# Fitting a minibinder to a molybdenum cofactor biosynthesis protein

A surface that mixes greasy side chains with charges and exposed backbone poses a chemical problem: a binder has to cover the nonpolar atoms without stranding the polar ones away from water. The target here, a bacterial molybdenum cofactor biosynthesis protein or one domain of it, offered such a surface to a helical minibinder of 89 residues.

Target sequence: MQKIKQTIVVEWKHLDKDGTTCDRCAETGNEIRRTLSVLQQECGPKGVEIVLMETLLSANNIGDSNLILINGKPLAELLPNAVSAENSCCSCSDLIGKETCCRTIVRFGMTHEAVPAHFIREAICGVARCC

Starting binder: GKYLKKALKIIKKLLKNAGVSDKVFKFVKKAIRNAVAAGLNLKEKEQFAMSLLDYVGGEIKKKSKKMYKKHMAKRDELYSLLMKFLKSQ

All structures and all shifts in binding came from computation, not from experiment.

In the starting model, the binder's second and third helices lay against a target strand carrying Phe108, Gly109 and Met110. The third helix also reached a target helix bearing His118, Phe119 and Glu122, and formed salt bridges to the target's Glu27 and Glu113. Each candidate was made from the best design so far, called the parent, and compared with it.

## The Met110 strand and the neighboring His118 helix

The first candidate, Phe27Asn/Phe48Tyr, was a far poorer predicted binder than the parent. Phe27, on binder helix 2, had rested against the target's Gly109 and Met110, while Phe48, on helix 3, had covered Phe108 and Met110. The candidate could not be placed reliably on the target. Bringing an amide and a hydroxyl to this nonpolar patch probably spoiled the fit, although neither change could be blamed individually.

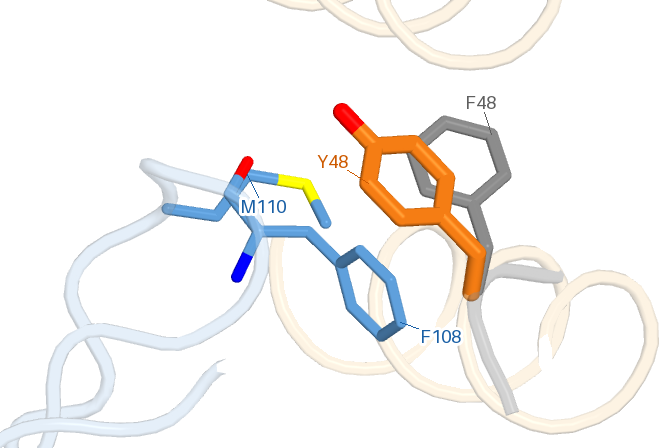
Phe48Tyr, laid onto the parent's pose, with the old side chain in gray, the new one in orange and target residues Phe108 and Met110 in blue. Throughout, dashed lines are the polar contacts of just the one model drawn; only those that persist from model to model count as bonds in the text.

Phe27Leu was predicted to weaken binding. Leucine still reached the target's Met110 but lacked the ring's contact with Gly109. Both side chains are hydrophobic, so greasiness alone was apparently not enough, and the flat ring may have fitted this space better than a smaller, branched group.

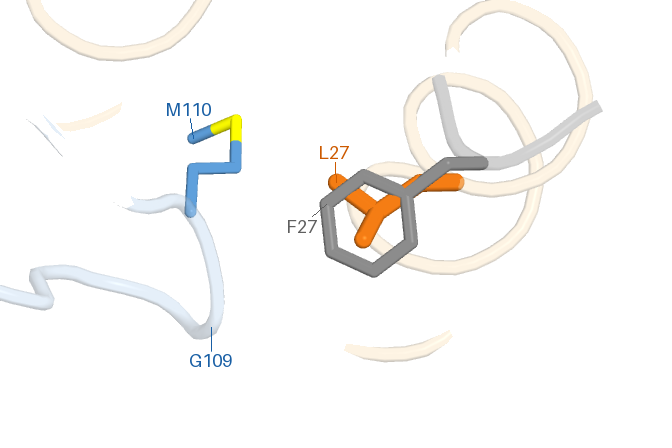
Phe27Leu beside the target's Gly109 and Met110.

On helix 3, Ser51Glu gave a much poorer predicted binder. The small serine had sat against the target's Phe108 and Phe119, and with glutamate no dependable arrangement of the complex emerged. A longer side chain would probably be crowded there, and its carboxylate would give up water for aromatic rings that offer little in return.

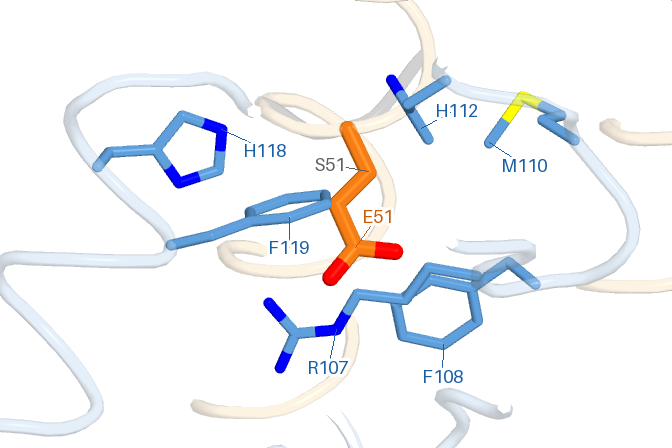
Ser51Glu, superimposed on the parent's pose, among target residues including Phe108, His118 and Phe119.

Met50Val, one position earlier, was predicted to weaken binding sharply. Methionine had lain against the target's His118, whereas the valine model was too uncertain to show new contacts. Valine is shorter and branches close to the backbone, which helices tolerate poorly, so the cost may have involved helix 3 itself as well as the interface.

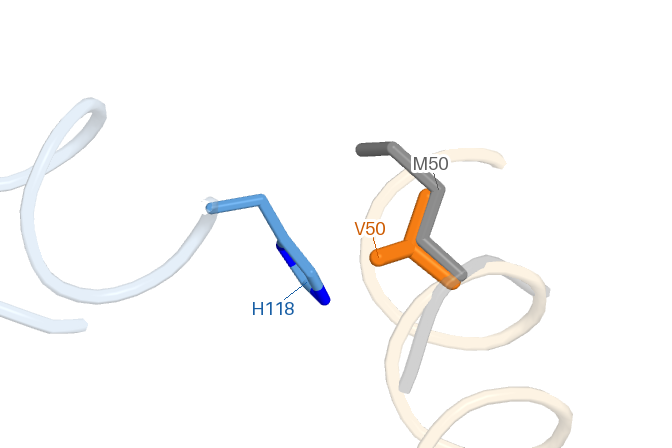
Met50Val, laid onto the parent's pose, next to the target's His118.

With Phe27Trp, the design became a far poorer predicted binder. Phenylalanine had fitted over the target's Gly109 and Met110, but the tryptophan candidate found no convincing position. Its double ring was probably too bulky for the space. Taken with the leucine result, this suggested that size and shape both mattered at position 27.

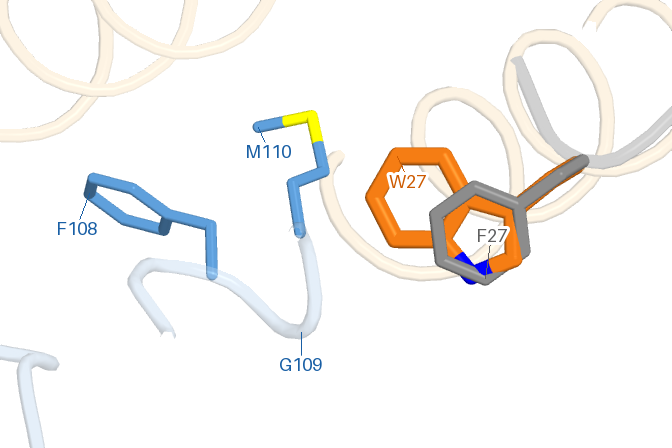
Phe27Trp, overlaid on the parent's pose, with target residues Phe108, Gly109 and Met110.

The pair Gly1Asn/Met50Lys was predicted to weaken binding greatly. Gly1, at the binder's amino terminus, had made no lasting contact with the target, while Met50 had touched His118. No trustworthy complex was obtained after the changes. A positive charge beside the target's histidine was a plausible cause, but the lysine was never tested alone.

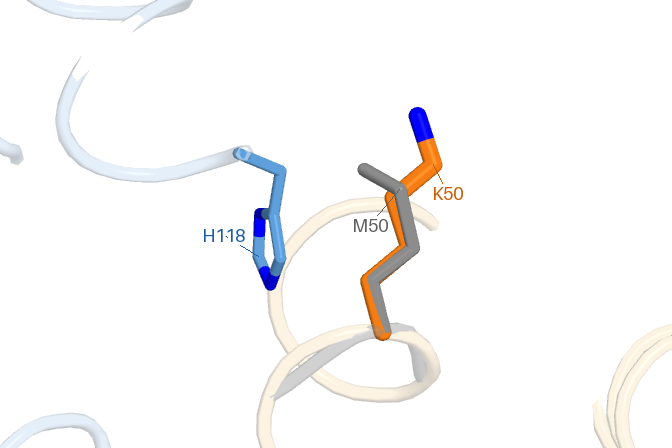
Met50Lys, laid onto the parent's pose, near the target's His118.

Ser51Phe produced a much poorer predicted binder. An aromatic ring might seem a natural partner for the target's Phe108 and Phe119, which serine had contacted, yet the candidate could not be positioned with any certainty. Since a charged and a nonpolar replacement had both fared badly, lack of room was the simplest inference. The starting design remained the parent.

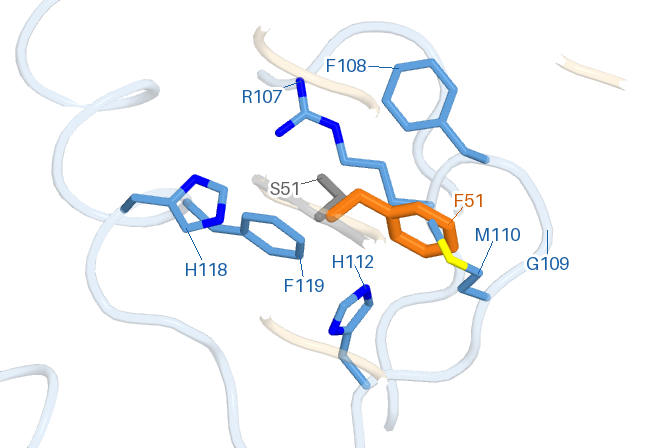
Ser51Phe, superimposed on the parent's pose, with target residues including Phe108, Met110, His118 and Phe119.

## Along helix 3, from the target's Glu122 to Pro116

Gln47Ser/Lys70Ile was predicted to strengthen binding, and both changes were carried forward. Gln47 had leaned on the target's Phe108 and Glu122 and formed a hydrogen bond to the latter. Serine kept that bond and the Phe108 contact without otherwise pressing against Glu122. Position 70, on helix 4, had no persistent target contact before or after. Serine may have made the same bond with less flexibility to lose, or isoleucine may have helped the binder's fold; this candidate did not separate the two.

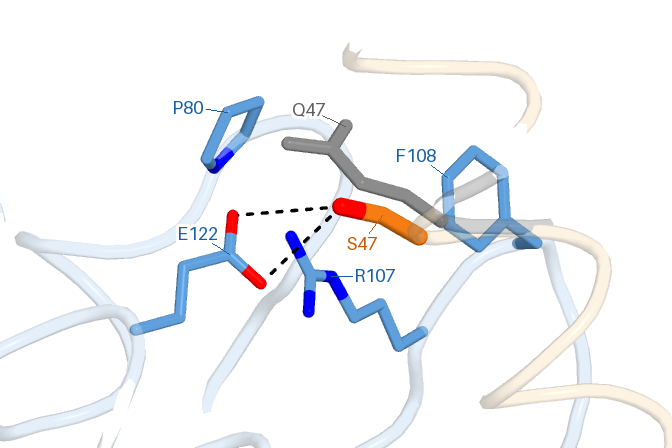
Gln47Ser with the target's Pro80, Arg107, Phe108 and Glu122.

Made on this new parent, Leu52Gly was a far poorer predicted binder. Leucine had nestled against the target's Met110, which glycine only grazed. Next door, the binder's Ser51 lost its contact with Phe108 and gained a hydrogen bond to His118. Removing the side chain probably left a hollow beside Met110 and loosened helix 3, and the added bond did not compensate.

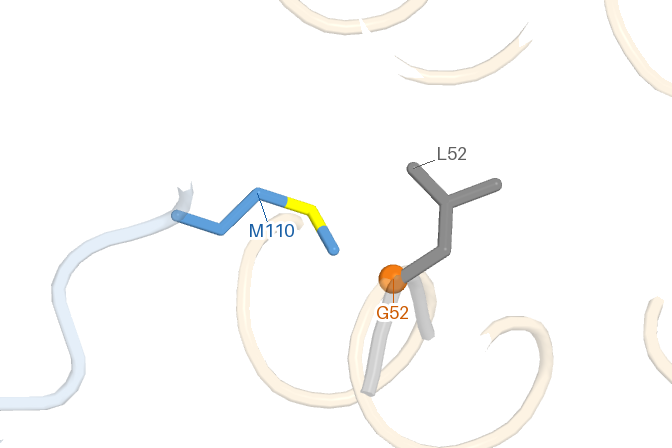
Leu52Gly beside the target's Met110.

Asp54Tyr was predicted to weaken binding by a wide margin. Aspartate had touched the target's Pro116 and formed a hydrogen bond with His118. Tyrosine lay against both residues but lost that bond, while the binder's Ser51 picked one up to His118. The histidine seemed to prefer a compact carboxylate partner to extra aromatic surface.

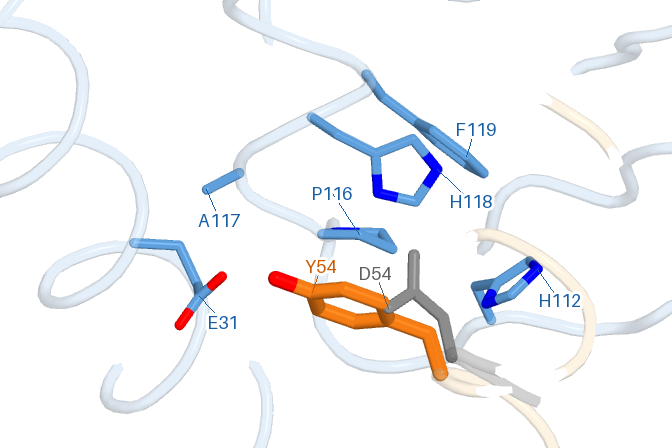
Asp54Tyr among target residues including Pro116, His118 and Phe119.

## Side chains and backbone from the target's Phe108 to Thr111

On helix 2, Ala31Gln gave a better predicted binder and became part of the parent. Alanine had scarcely reached the target's Met110. Glutamine made fuller contact with it and formed a hydrogen bond to the backbone of Phe108. This chemistry plausibly suited an exposed strand, with methylene groups for the methionine and an amide for the polar main chain.

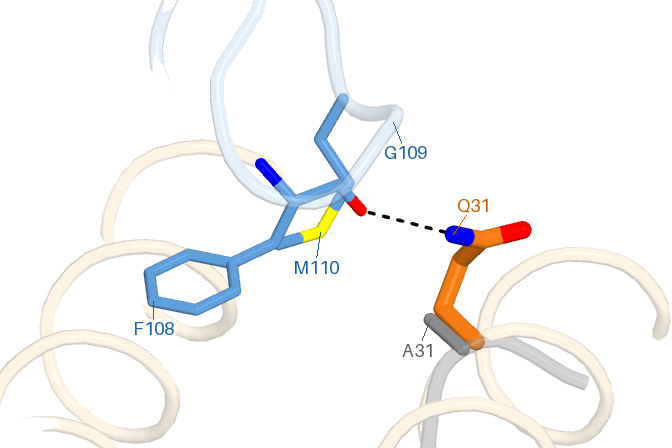
Ala31Gln with the target's Phe108, Gly109 and Met110.

Tyr55Trp, on helix 3, left predicted binding about the same and was not kept. Like tyrosine, tryptophan covered the target's Met110, and it added a hydrogen bond to the backbone of Thr111. Either aromatic side chain appeared adequate. A new hydrogen bond need not bring a net gain, since both partners must first give up bonds to water.

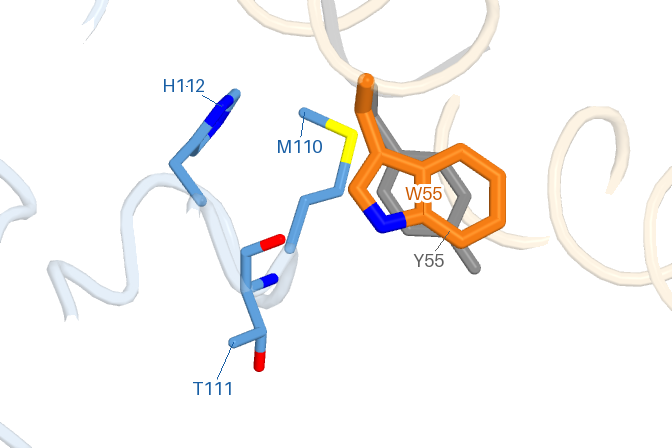
Tyr55Trp alongside target residues Met110, Thr111 and His112.

Leu52Lys was predicted to weaken binding severely. Leucine had supplied a nonpolar surface for the target's Met110, and with lysine the binder's placement became unreliable. Burying a charge beside methionine was probably costly. Together with the glycine result, this pointed to a need for uncharged, hydrophobic bulk at position 52.

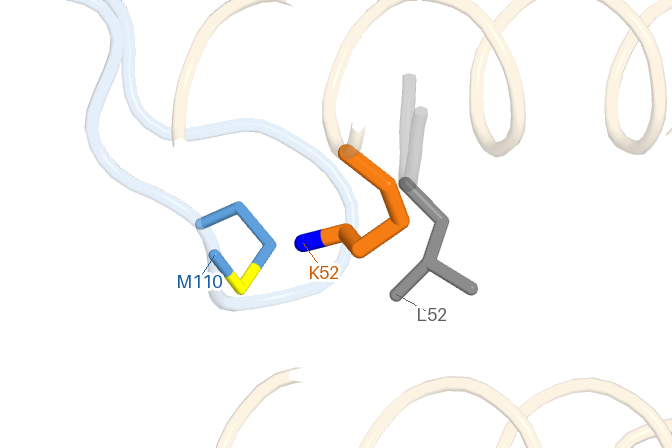
Leu52Lys near the target's Met110.

The Tyr55Lys candidate was a much poorer predicted binder. Lysine still lay against the target's Met110, as tyrosine had, so the contacts alone did not explain the loss. A thin, flexible chain ending in a charge may have been a poor substitute for the broad face that tyrosine and tryptophan both offered the methionine.

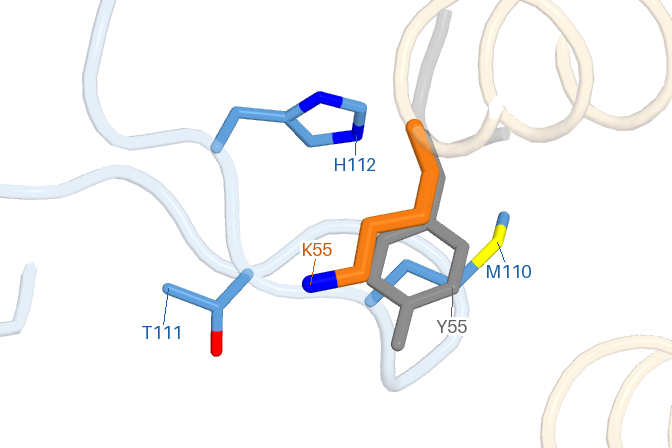
Tyr55Lys with the target's Met110, Thr111 and His112.

Gln31Met/Leu40Tyr made little difference to predicted binding, and the parent was retained. Methionine gave up glutamine's hydrogen bond to the target's Phe108 backbone, kept the Met110 contact and added one with Gly109. In a binder loop, tyrosine at position 40 met Phe108 just as leucine had. Nonpolar contact may have replaced the lost bond, or the two changes may have offset each other.

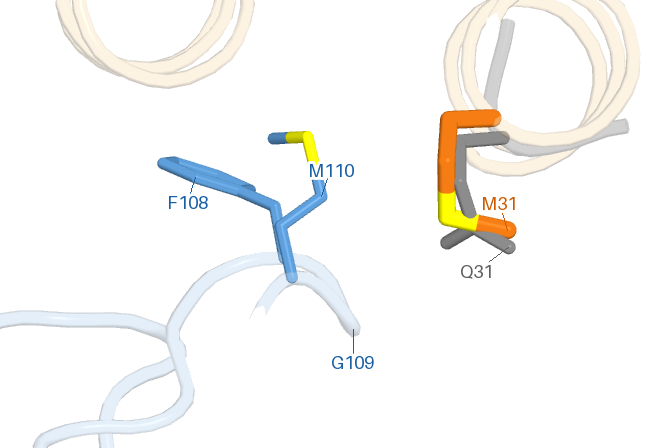
Gln31Met beside target residues Phe108, Gly109 and Met110.

## Around the hydrophobic patch

Ser47Gln/Met50Glu was neither a better nor a poorer predicted binder, and it was set aside. The restored glutamine kept the contact with the target's Phe108 and the hydrogen bond to Glu122, and again leaned on that glutamate. Glu50 only brushed His118, which methionine had contacted more fully. Close contact there was therefore apparently dispensable in this setting. Glutamate suits helices better than valine and is opposite in charge to lysine, which might explain the contrast, but both the parent and the accompanying change differed.

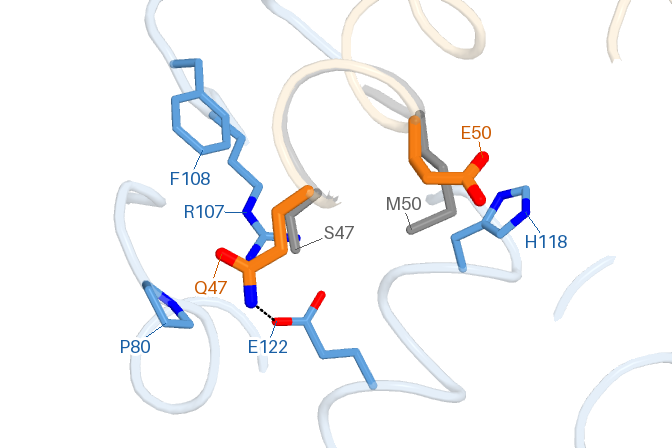
Ser47Gln/Met50Glu with target residues including Phe108, His118 and Glu122.

Phe27Tyr was predicted to weaken binding. In this parent, phenylalanine rested on the target's Met110. Tyrosine instead lay against Gly109 and formed a hydrogen bond to its backbone. The hydroxyl may have drawn the ring away from the methionine, exchanging useful nonpolar contact for a bond of less value.

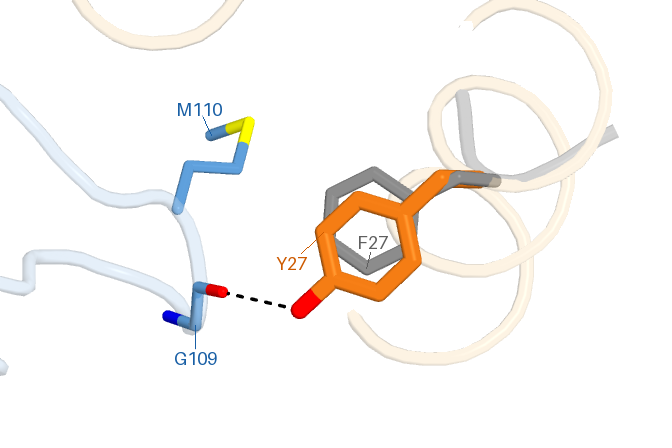
Phe27Tyr next to the target's Gly109 and Met110.

Gly58Ala, on helix 3, yielded a better predicted binder and was kept. Neither residue made a sustained contact with the target, so the interface offered no direct explanation. Alanine favors helical structure much more than glycine does, and it may have steadied the helix that carried most of the binding residues.

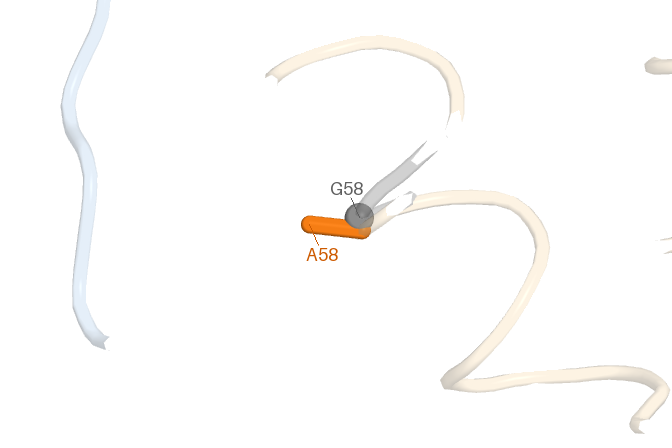
Gly58Ala, with no target residue close enough to be drawn.

## The interface as a whole

The best design was Ala31Gln/Gln47Ser/Gly58Ala/Lys70Ile, a far better predicted binder than the starting sequence.

Final binder: GKYLKKALKIIKKLLKNAGVSDKVFKFVKKQIRNAVAAGLNLKEKESFAMSLLDYVGAEIKKKSKKMYKIHMAKRDELYSLLMKFLKSQ

In its confidently modelled complex, the binder's Phe27, Gln31, Phe48, Leu52 and Tyr55 surrounded the target's Met110, while Leu40, Ser47 and Phe48 met Phe108. The hydrogen bond from Gln31 to the target backbone was no longer evident, leaving its importance uncertain. The binder's Glu44 formed a hydrogen bond to the target's Asn81, and Lys61 kept its salt bridge to Glu27.

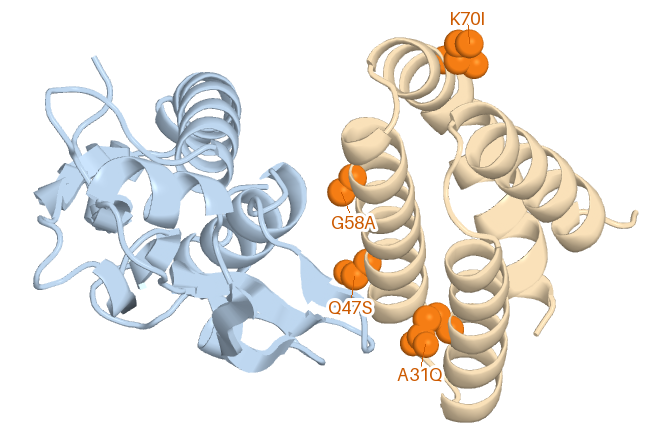
The final complex, with the target in pale blue, the binder in pale orange and the side chains that differ from the start as orange spheres.

For this target, the predictions favored a closely fitted, largely nonpolar cover over Met110 and Phe108. On the binder, that meant phenylalanine at 27, leucine at 52, an aromatic ring at 55 and a side chain at 31 long enough to reach the strand. Phe48 touched both target residues, though it was never changed alone. The predictions also favored a small residue at 51, aspartate at 54 for the target's His118, a hydrogen-bonding residue at 47 for its Glu122, and helix-forming alanine at 58. They disfavored larger or hydroxyl-bearing rings at 27, bulk at 51 or 54, lysine at 52 or 55, valine at 50 and glycine at 52, as well as hydrogen bonds gained at the expense of contact with Met110.